User: What chemical problem does this site on the YjcQ protein, from an unclassified Collinsella, pose for a minibinder?

Target sequence: MKLSRPFSMTSEKTRRKRGKRHGNATSTGNSSTASGASMAKNDYHVIVYRILLYLYTCLKGGEDVDPKRLDEIALAAGANERYWHYILCSLLDYGFISGAVRVEVDNTFDRVYGLDGACITPRGIEYLTDNSFMAKVRKFLKDAKDIAPFI

Starting binder: NSEEQVRRRMKGLKAAARDVVKDPELLATLLRRFSRFDGGGHTYEDAIAELKEILKSDKLPPEFRELVEANKRRSERALRAERAAQ

A model of the two together, with the target as the first chain:
Amino acid sequence: MKLSRPFSMTSEKTRRKRGKRHGNATSTGNSSTASGASMAKNDYHVIVYRILLYLYTCLKGGEDVDPKRLDEIALAAGANERYWHYILCSLLDYGFISGAVRVEVDNTFDRVYGLDGACITPRGIEYLTDNSFMAKVRKFLKDAKDIAPFI
Amino acid sequence: NSEEQVRRRMKGLKAAARDVVKDPELLATLLRRFSRFDGGGHTYEDAIAELKEILKSDKLPPEFRELVEANKRRSERALRAERAAQ
């Protein structure tokens, strides 16, 4: 769990300003990439796919979950610490993973601990294999030749 | 209910201790103390008292100390809210 070191994407309420001025860079470049033709590496669904695929691979192979492999997914995506824990919490809330534990704290985001005990659930398997967003992610990663997100 | 929240929060602190506490004697002590809450039936008063005792240690890693302090404060607020609703 040594991931927690350095990330400090702490500041700015740029979201409020970006929502209003659609002249943001996303409007010019994004219109050509808006539909599942291209996804950012830190896209929510891309990160979810990589997490669930790794956990499913561990389950099928009878292998222990290595939290360092999950850290590598976060690092490869460039996910800041708040976003990473938001994603982990969402997976717990939706019932896609179990075994890890959310810890609530004052004045900051919730954190997830115990990832070495995490396991994909049957609902998570169904989401990974049958969900249309996951299918788009698979196509995106295949087209980008990004085939080793968790080695 | 309050007893279930206490159980859940102590389970969370136990998981966090396993991840961040490296001193094996301290970790064993913390795991024993948190595991007392596994069975349920504990009040916010019980949790607050336990967290106060844990905070007396000068060996807690800073990240873990912050988690314990935050959870103690949440338990204190929850207790006040519970008493106000009575």
């Amino acid at each position: 769990m040594k991931l927690s070191r350095p990330f400090s994407m702490t500041s700015e309420k740029t979201r409020r300003k970006r929502g209003k001025r659609h002249g943001n860079a996303t409007s010019t470049g994004n219109s050509s990439t808006a539909s599942g033709a291209s996804m950012a590496k830190n896209d929510y669904h891309v990160i979810v796919y990589r997490i669930l695929l790794y956990l499913y691979t561990c389950l099928k192979g009878g292998e222990d979950v290595d939290p360092k492999r999950l850290d590598e997914i976060a690092l490869a995506a460039g996910a800041n610490e708040r976003y990473w824990h938001y994603i982990l919490c969402s997976l717990l809330d939706y019932g896609f993973i179990s075994g890890a534990v959310r810890v609530e704290v004052d004045n900051t985001f919730d954190r997830v601990y115990g990832l070495d005990g995490a396991c994909i659930t049957p609902r998570g398997i169904e989401y990974l294999t049958d969900n249309s967003f996951m299918a788009k992610v698979r196509k995106f990663l295949k087209d980008a030749k990004d085939i080793a997100p968790f080695i | 209910n309050s007893e279930e929240q206490v159980r859940r929060r102590m389970k969370g602190l136990k998981a966090a201790a396993r991840d961040v506490v490296k001193d094996p004697e301290l970790l064993a002590t913390l795991l024993r103390r948190f595991s007392r809450f596994d069975g349920g039936g504990h009040t916010y008063e019980d949790a607050i008292a336990e967290l106060k005792e844990i905070l007396k240690s000068d060996k807690l890693p800073p990240e873990f100390r912050e988690l314990v302090e935050a959870n103690k404060r949440r338990s204190e607020r929850a207790l006040r809210a519970e008493r106000a609703a009575q």

Reply: The site mixes water-avoiding and charged side chains. The target's Val101, Val103 and Tyr113 lie on strands, while Val105 sits in a loop between the acidic Glu104 and Asp106. A binder must cover the nonpolar surface while accommodating those charges, and this one approaches with helices 1 and 4. Residues numbered above 100 are the target's, and all substitutions are in the binder. Every structure and binding effect here comes from computation, not measurement.

User: Is a design with Leu13 to Met and Leu67 to Asp expected to keep, gain or lose binding?

Reply: It is likely to lose a great deal, and no reliable complex emerges. Leu13 in helix 1 only grazes Val103, but Leu67 in helix 4 rests on Val105 and Tyr113, where burying a charge is probably costly.

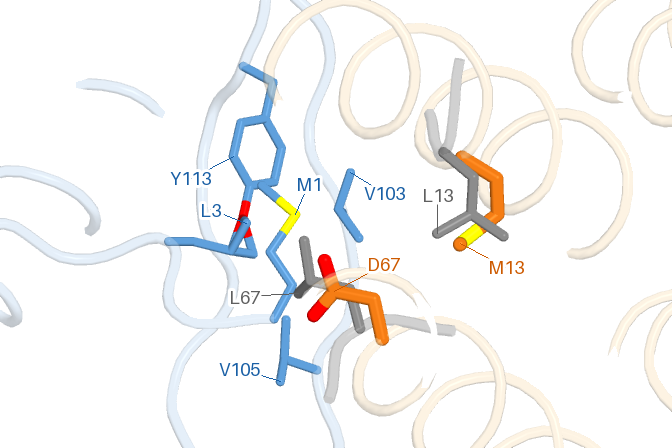
Leu67 to Asp and Leu13 to Met near target Val103, Val105 and Tyr113, with old side chains gray, new ones orange and target residues blue. Only one of the repeated predictions is pictured each time, with dashes for its possible hydrogen bonds; only those that persist from model to model count as bonds in the text.

User: Is Leu67 to Asp with Arg73 to Glu going to bind worse?

Reply: Yes, far worse by prediction, again without a dependable pose. Besides charging the nonpolar contact, it puts an acid where helix 4's Arg73 forms a salt bridge with Asp106.

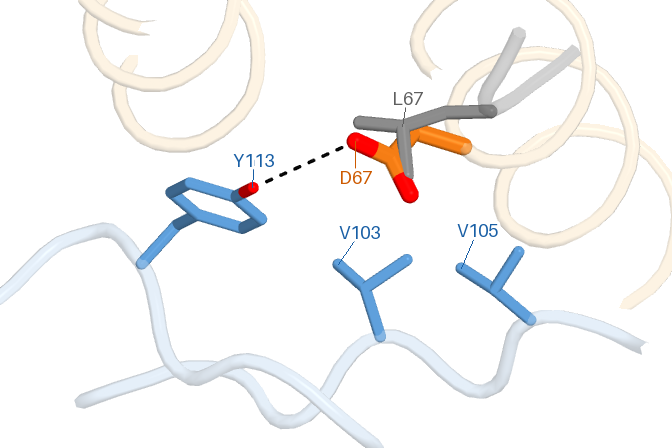
Leu67 to Asp beside target Val103, Val105 and Tyr113.

User: Would Asp19 to Glu with Leu67 to Met disrupt binding?

Reply: Yes, predicted binding weakens. Like Asp19 in helix 1, Glu lies against Tyr113 and hydrogen-bonds to the Gly114 backbone, and it avoids the nearby negative charge of Asp116. Met67 additionally reaches Val103. However, Ala15 loses Val101 and Arg77 loses its salt bridge to Asp106, which may outweigh those gains.

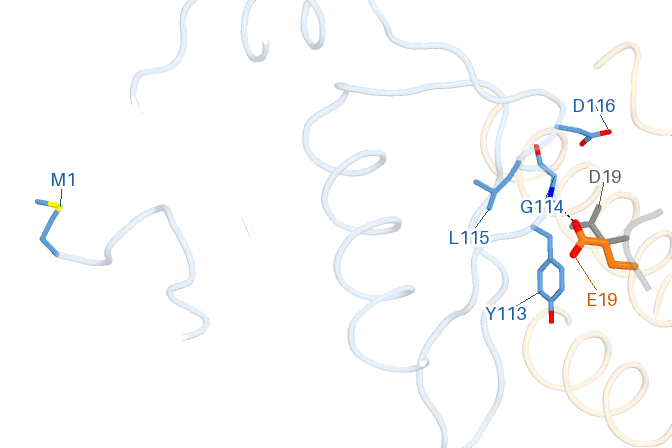
Asp19 to Glu near target Tyr113, Gly114 and Asp116.

User: Predict the outcome of Val20 to Ala with Ala70 to Lys.

Reply: Complex formation is predicted to be strongly disfavoured, with no clear docking. Val20 in helix 1 only brushes Tyr113. Ala70 in helix 4 fits against Val105 and Asp106, perhaps too closely to admit lysine.

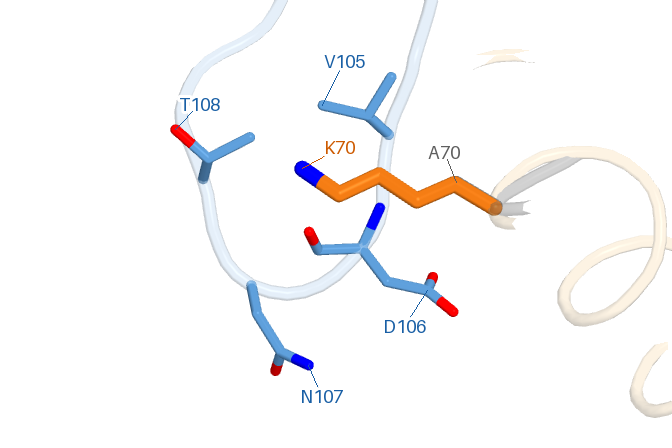
Ala70 to Lys, laid onto the earlier pose, near target Val105 and Asp106.

User: Should Val20 to Phe with Ala70 to Gly keep, gain or lose binding?

Reply: A large loss is likely, and the binder's placement is uncertain. Glycine removes the methyl group touching the target loop and tends to loosen helices, while phenylalanine may crowd Tyr113.

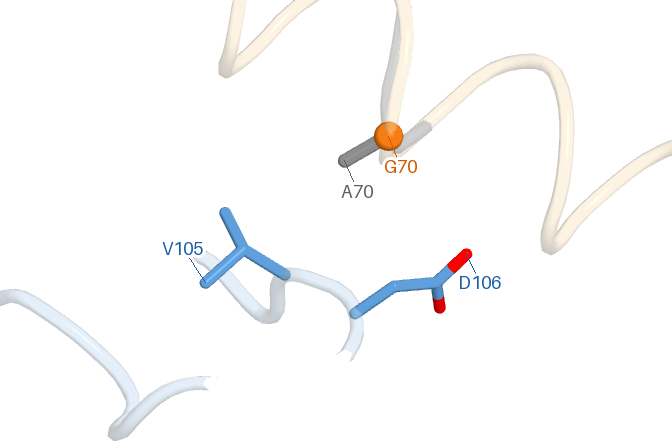
Ala70 to Gly, laid onto the earlier pose, beside target Val105 and Asp106.

User: Will Val20 to Leu with Glu63 to Asn bind worse?

Reply: Yes, it is predicted to. Leu20 makes fuller contact with Tyr113, but the shorter Asn63 in helix 4 drops glutamate's hydrogen bond to that tyrosine. The bond may matter more than the added packing.

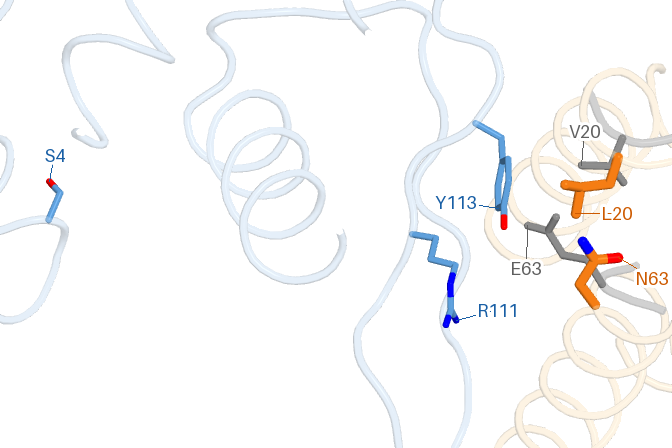
Val20 to Leu and Glu63 to Asn near target Arg111 and Tyr113.

User: Would Lys11 to Met with Asp19 to Thr disrupt binding?

Reply: Yes, modelled binding is weaker. Position 11 in helix 1 just skims Val101 either way. Thr19 still touches Tyr113 but loses the hydrogen bond to Gly114, a plausible cause.

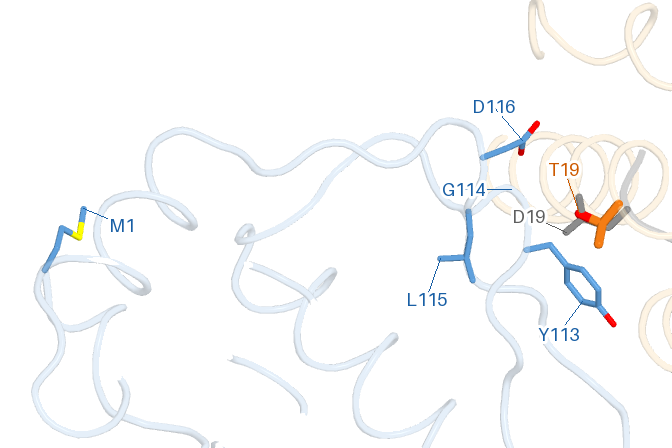
Asp19 to Thr near target Tyr113, Gly114 and Asp116.

User: What is the outlook for Ala15 to Met with Glu63 to Arg?

Reply: Complex formation is predicted to be heavily disfavoured, with no trustworthy arrangement. Ala15 in helix 1 nestles against Val101 and Tyr113, where methionine may not fit. Arg63 also reverses the charge of a partner of Tyr113.

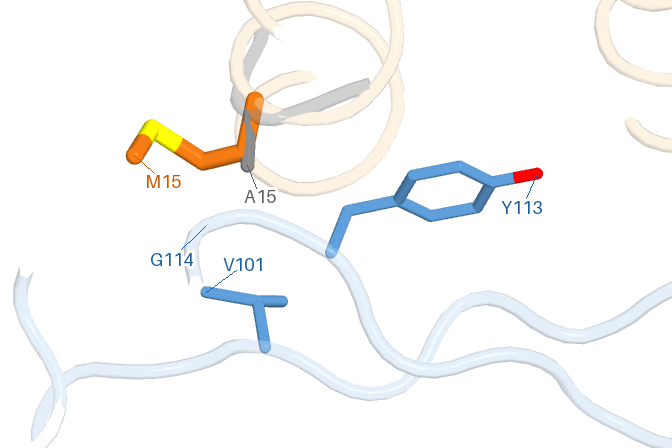
Ala15 to Met beside target Val101, Tyr113 and Gly114.

User: Is Tyr44 to Asn with Asn71 to Gln expected to keep, gain or lose binding?

Reply: It is likely to gain, and becomes the running best, carrying both substitutions forward. Position 44 in helix 3 makes no lasting target contact, and either amide at position 71 in helix 4 hydrogen-bonds to the Glu104 backbone. These unchanged contacts do not explain the gain.

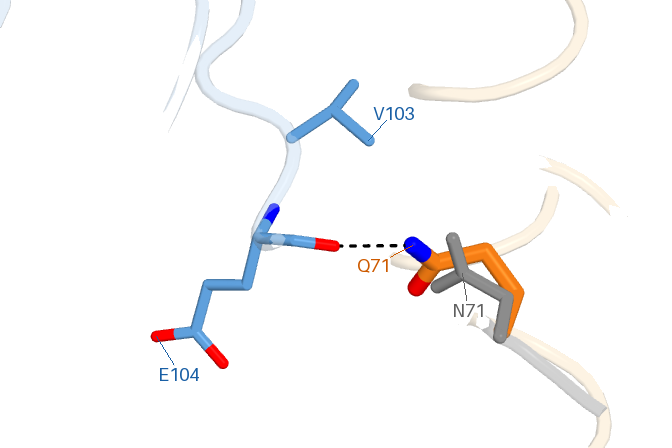
Asn71 to Gln near target Val103 and Glu104, with the old binder laid onto the new pose.

User: Is Gly12 to Leu with Asp19 to Lys going to bind worse than that?

Reply: Yes, much worse in prediction, with no settled pose. Gly12 in helix 1 lightly touches Val101 and Val103, so leucine may lack room. Lys19 could attract Asp116 but cannot accept a hydrogen bond as aspartate can.

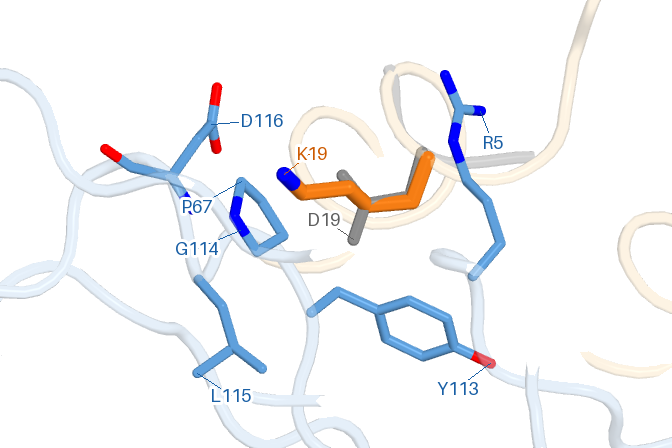
Asp19 to Lys, laid onto the earlier pose, near target Tyr113, Gly114 and Asp116.

User: Would Asp19 to Glu with Pro62 to Asp disrupt binding?

Reply: Yes, severely by prediction, and the binder shifts. Glu19 retains Tyr113 and Gly114, while position 62 in helix 4 stays off the target, so these contacts leave the loss unexplained.

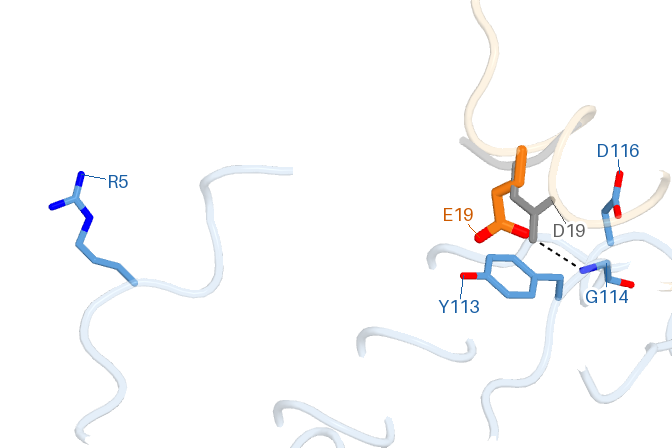
Asp19 to Glu near target Tyr113, Gly114 and Asp116.

User: Predict the outcome of Glu4 to Arg with Ala70 to Ser.

Reply: Complex formation is predicted to be favoured, and this design becomes the running best. Serine trades alanine's contact with Val105 for a hydrogen bond to the Asp106 backbone, which may suit a small hydroxyl-bearing side chain. Position 4 in helix 1 has no stable contact either way, but its contribution cannot be separated.

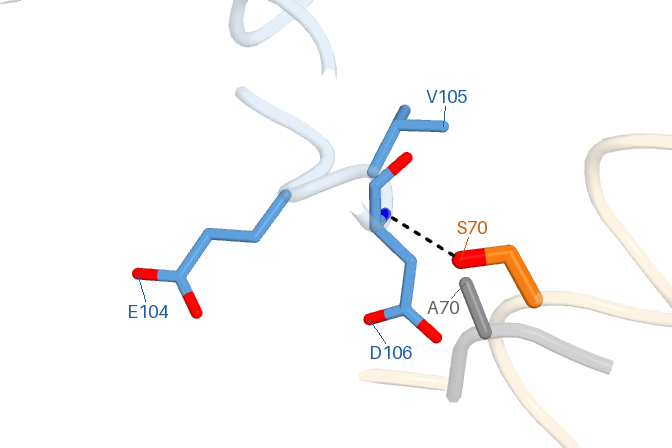
Ala70 to Ser beside target Glu104, Val105 and Asp106.

User: Should Asp19 to Gln with Arg73 to Lys keep, gain or lose binding?

Reply: It is likely to lose heavily. Gln19 keeps Tyr113 but gives up the Gly114 bond, and Lys73 scarcely reaches Asp106. Positive charge alone apparently does not reproduce arginine's salt bridge.

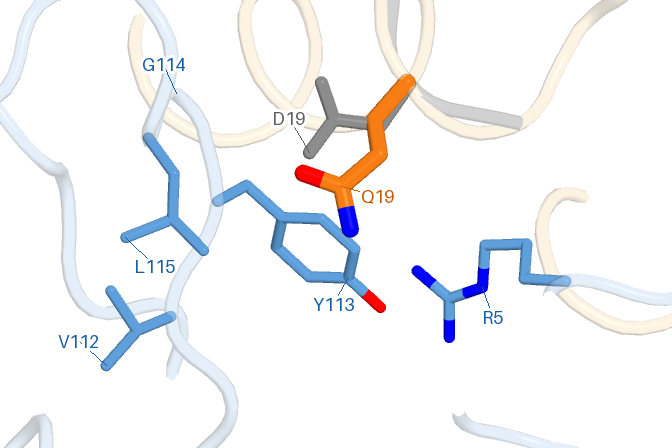
Asp19 to Gln near target Tyr113 and Gly114, with the old binder laid onto the new pose.

User: Will Ala16 to Glu with Arg74 to Val bind worse?

Reply: Yes, predicted binding is far worse, and no convincing complex forms. Glutamate puts bulk and charge where helix 1's Ala16 meets Tyr113. Valine cannot replace the salt bridges that helix 4's Arg74 makes with Glu104 and Asp106 in the running best.

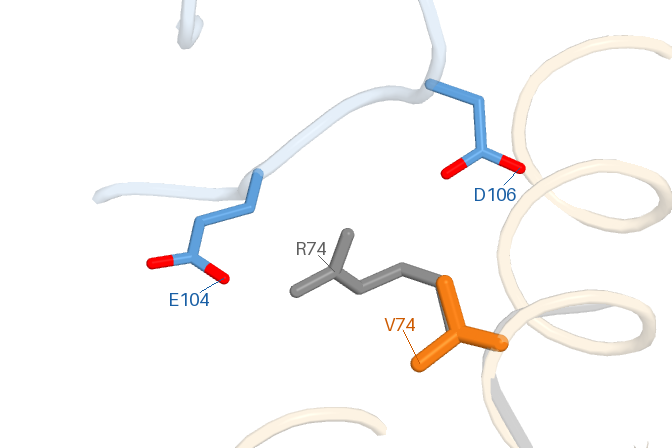
Arg74 to Val, laid onto the earlier pose, near target Glu104 and Asp106.

User: Would Arg8 to Ser with Asn44 to Ser disrupt binding?

Reply: No, predicted binding looks undisturbed, and the running best stays. Ser8 in helix 1 gives up only a marginal contact with Glu104, and position 44 remains outside the interface.

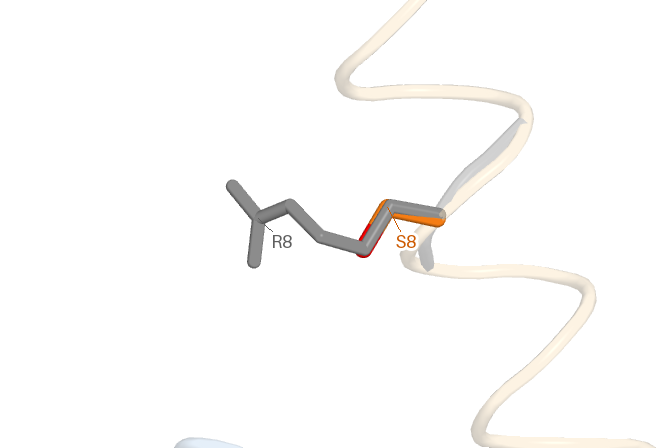
Arg8 to Ser, with the old binder laid onto the new pose and no target residue close enough to draw.

User: What is the outlook for Asp19 to Asn with Arg74 to Lys?

Reply: Complex formation is predicted to be strongly disfavoured. Asn19 keeps Tyr113 and Gly114, and Lys74 keeps both salt bridges. Elsewhere, Glu63 loses a salt bridge it makes with Arg111 in the running best, though that may not explain so large a drop.

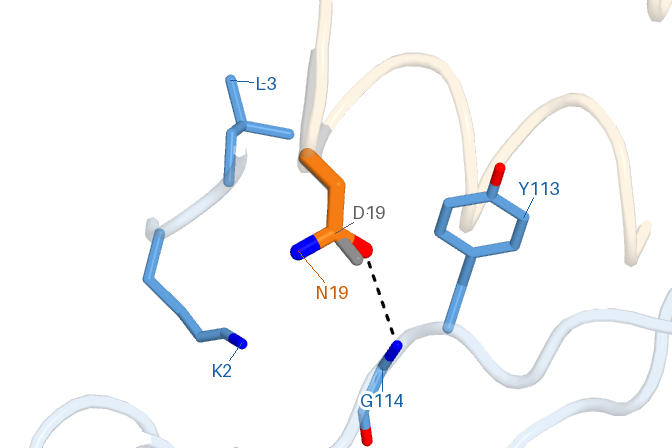
Asp19 to Asn near target Tyr113 and Gly114, with the old binder laid onto the new pose.

User: Is Ser70 to Leu with Arg73 to Tyr expected to keep, gain or lose binding?

Reply: It is likely to lose substantially, and the pose moves. Leu70 leans on Val105 instead of bonding to the Asp106 backbone, and Tyr73 drops the salt bridge. Losing both links to Asp106 probably loosens helix 4's hold.

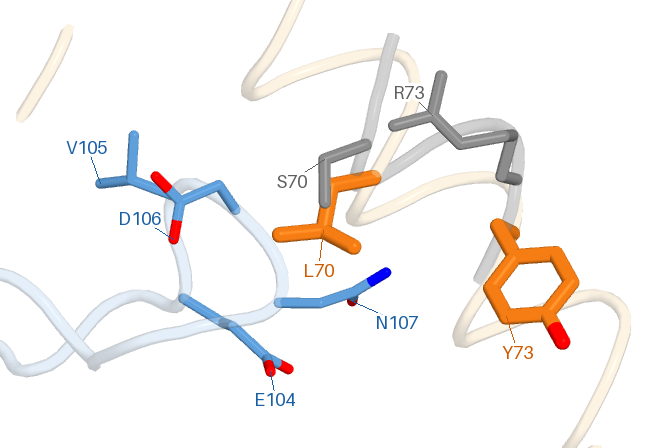
Ser70 to Leu and Arg73 to Tyr near target Val105 and Asp106.

User: Is Ser70 to Thr with Arg77 to Gly going to bind worse?

Reply: Yes, far worse as modelled, with the binder displaced. Despite its hydroxyl, Thr70 rests against Val105 and Asp106 without serine's hydrogen bond, perhaps hindered by its extra methyl. Gly77 also removes a helix 4 salt bridge to Asp106.

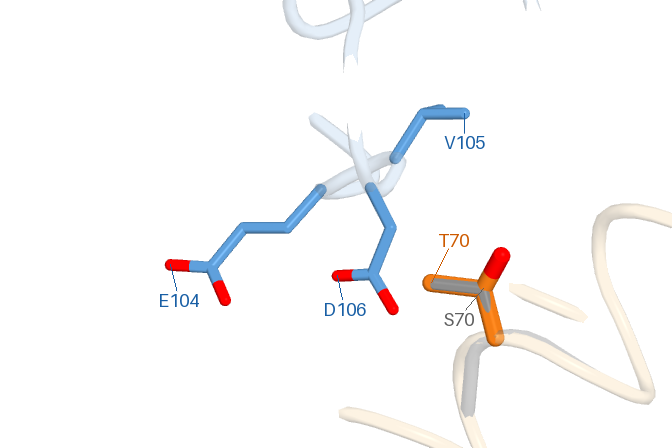
Ser70 to Thr beside target Val105 and Asp106, with the old binder laid onto the new pose.

User: Would Gly12 to Asn with Arg74 to Val disrupt binding?

Reply: Yes, the predicted disruption is large. Asn12 presses on Val101 and Val20 gains contact with Tyr113, but Ala15 loses that tyrosine. Val74 also leaves both acids, which probably adds to the cost.

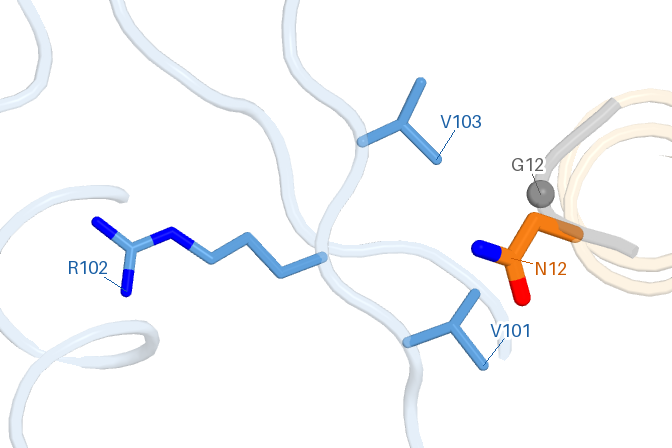
Gly12 to Asn near target Val101, Arg102 and Val103.

User: Which design is best overall?

Reply: The one carrying Glu4 to Arg, Tyr44 to Asn, Ala70 to Ser and Asn71 to Gln. It is predicted to bind far better than the start, with a confidently modelled interface.

Final binder: NSERQVRRRMKGLKAAARDVVKDPELLATLLRRFSRFDGGGHTNEDAIAELKEILKSDKLPPEFRELVESQKRRSERALRAERAAQ

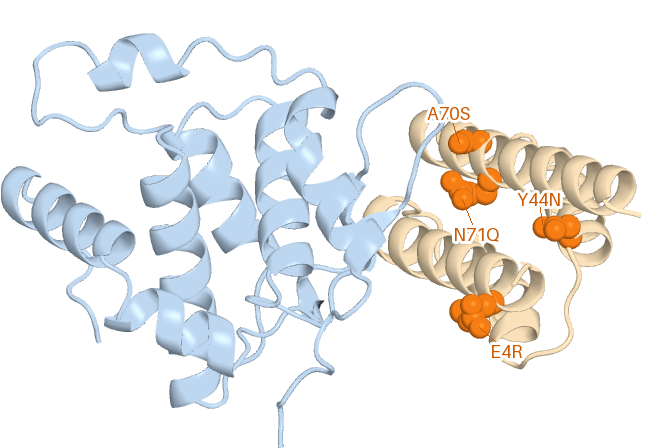
The final complex, with the target pale blue, the binder pale orange and side chains that differ from the start as orange spheres.

User: What does this target want from a binder?

Reply: Substitutions come in pairs here, so individual preferences are inferences. On helix 1, the predictions favour small residues facing the target's strands, namely Gly12, Ala15 and Ala16. They also favour Asp19, which touches Tyr113 and bonds to the Gly114 backbone. Despite its proximity to Asp116, every design replacing it fares worse.

On helix 4, they favour Glu63 for Arg111 and Tyr113, and nonpolar Leu67 over Val105 and Tyr113. Small, polar Ser70 and the amide of Gln71 bond to the loop's backbone, while arginines at 73, 74 and 77 pair with its acids.

They argue against bulk at 12, 15, 16 or 70, glycine at 70, an acid at 67, and replacing those three arginines, even with lysine at 73 or 74.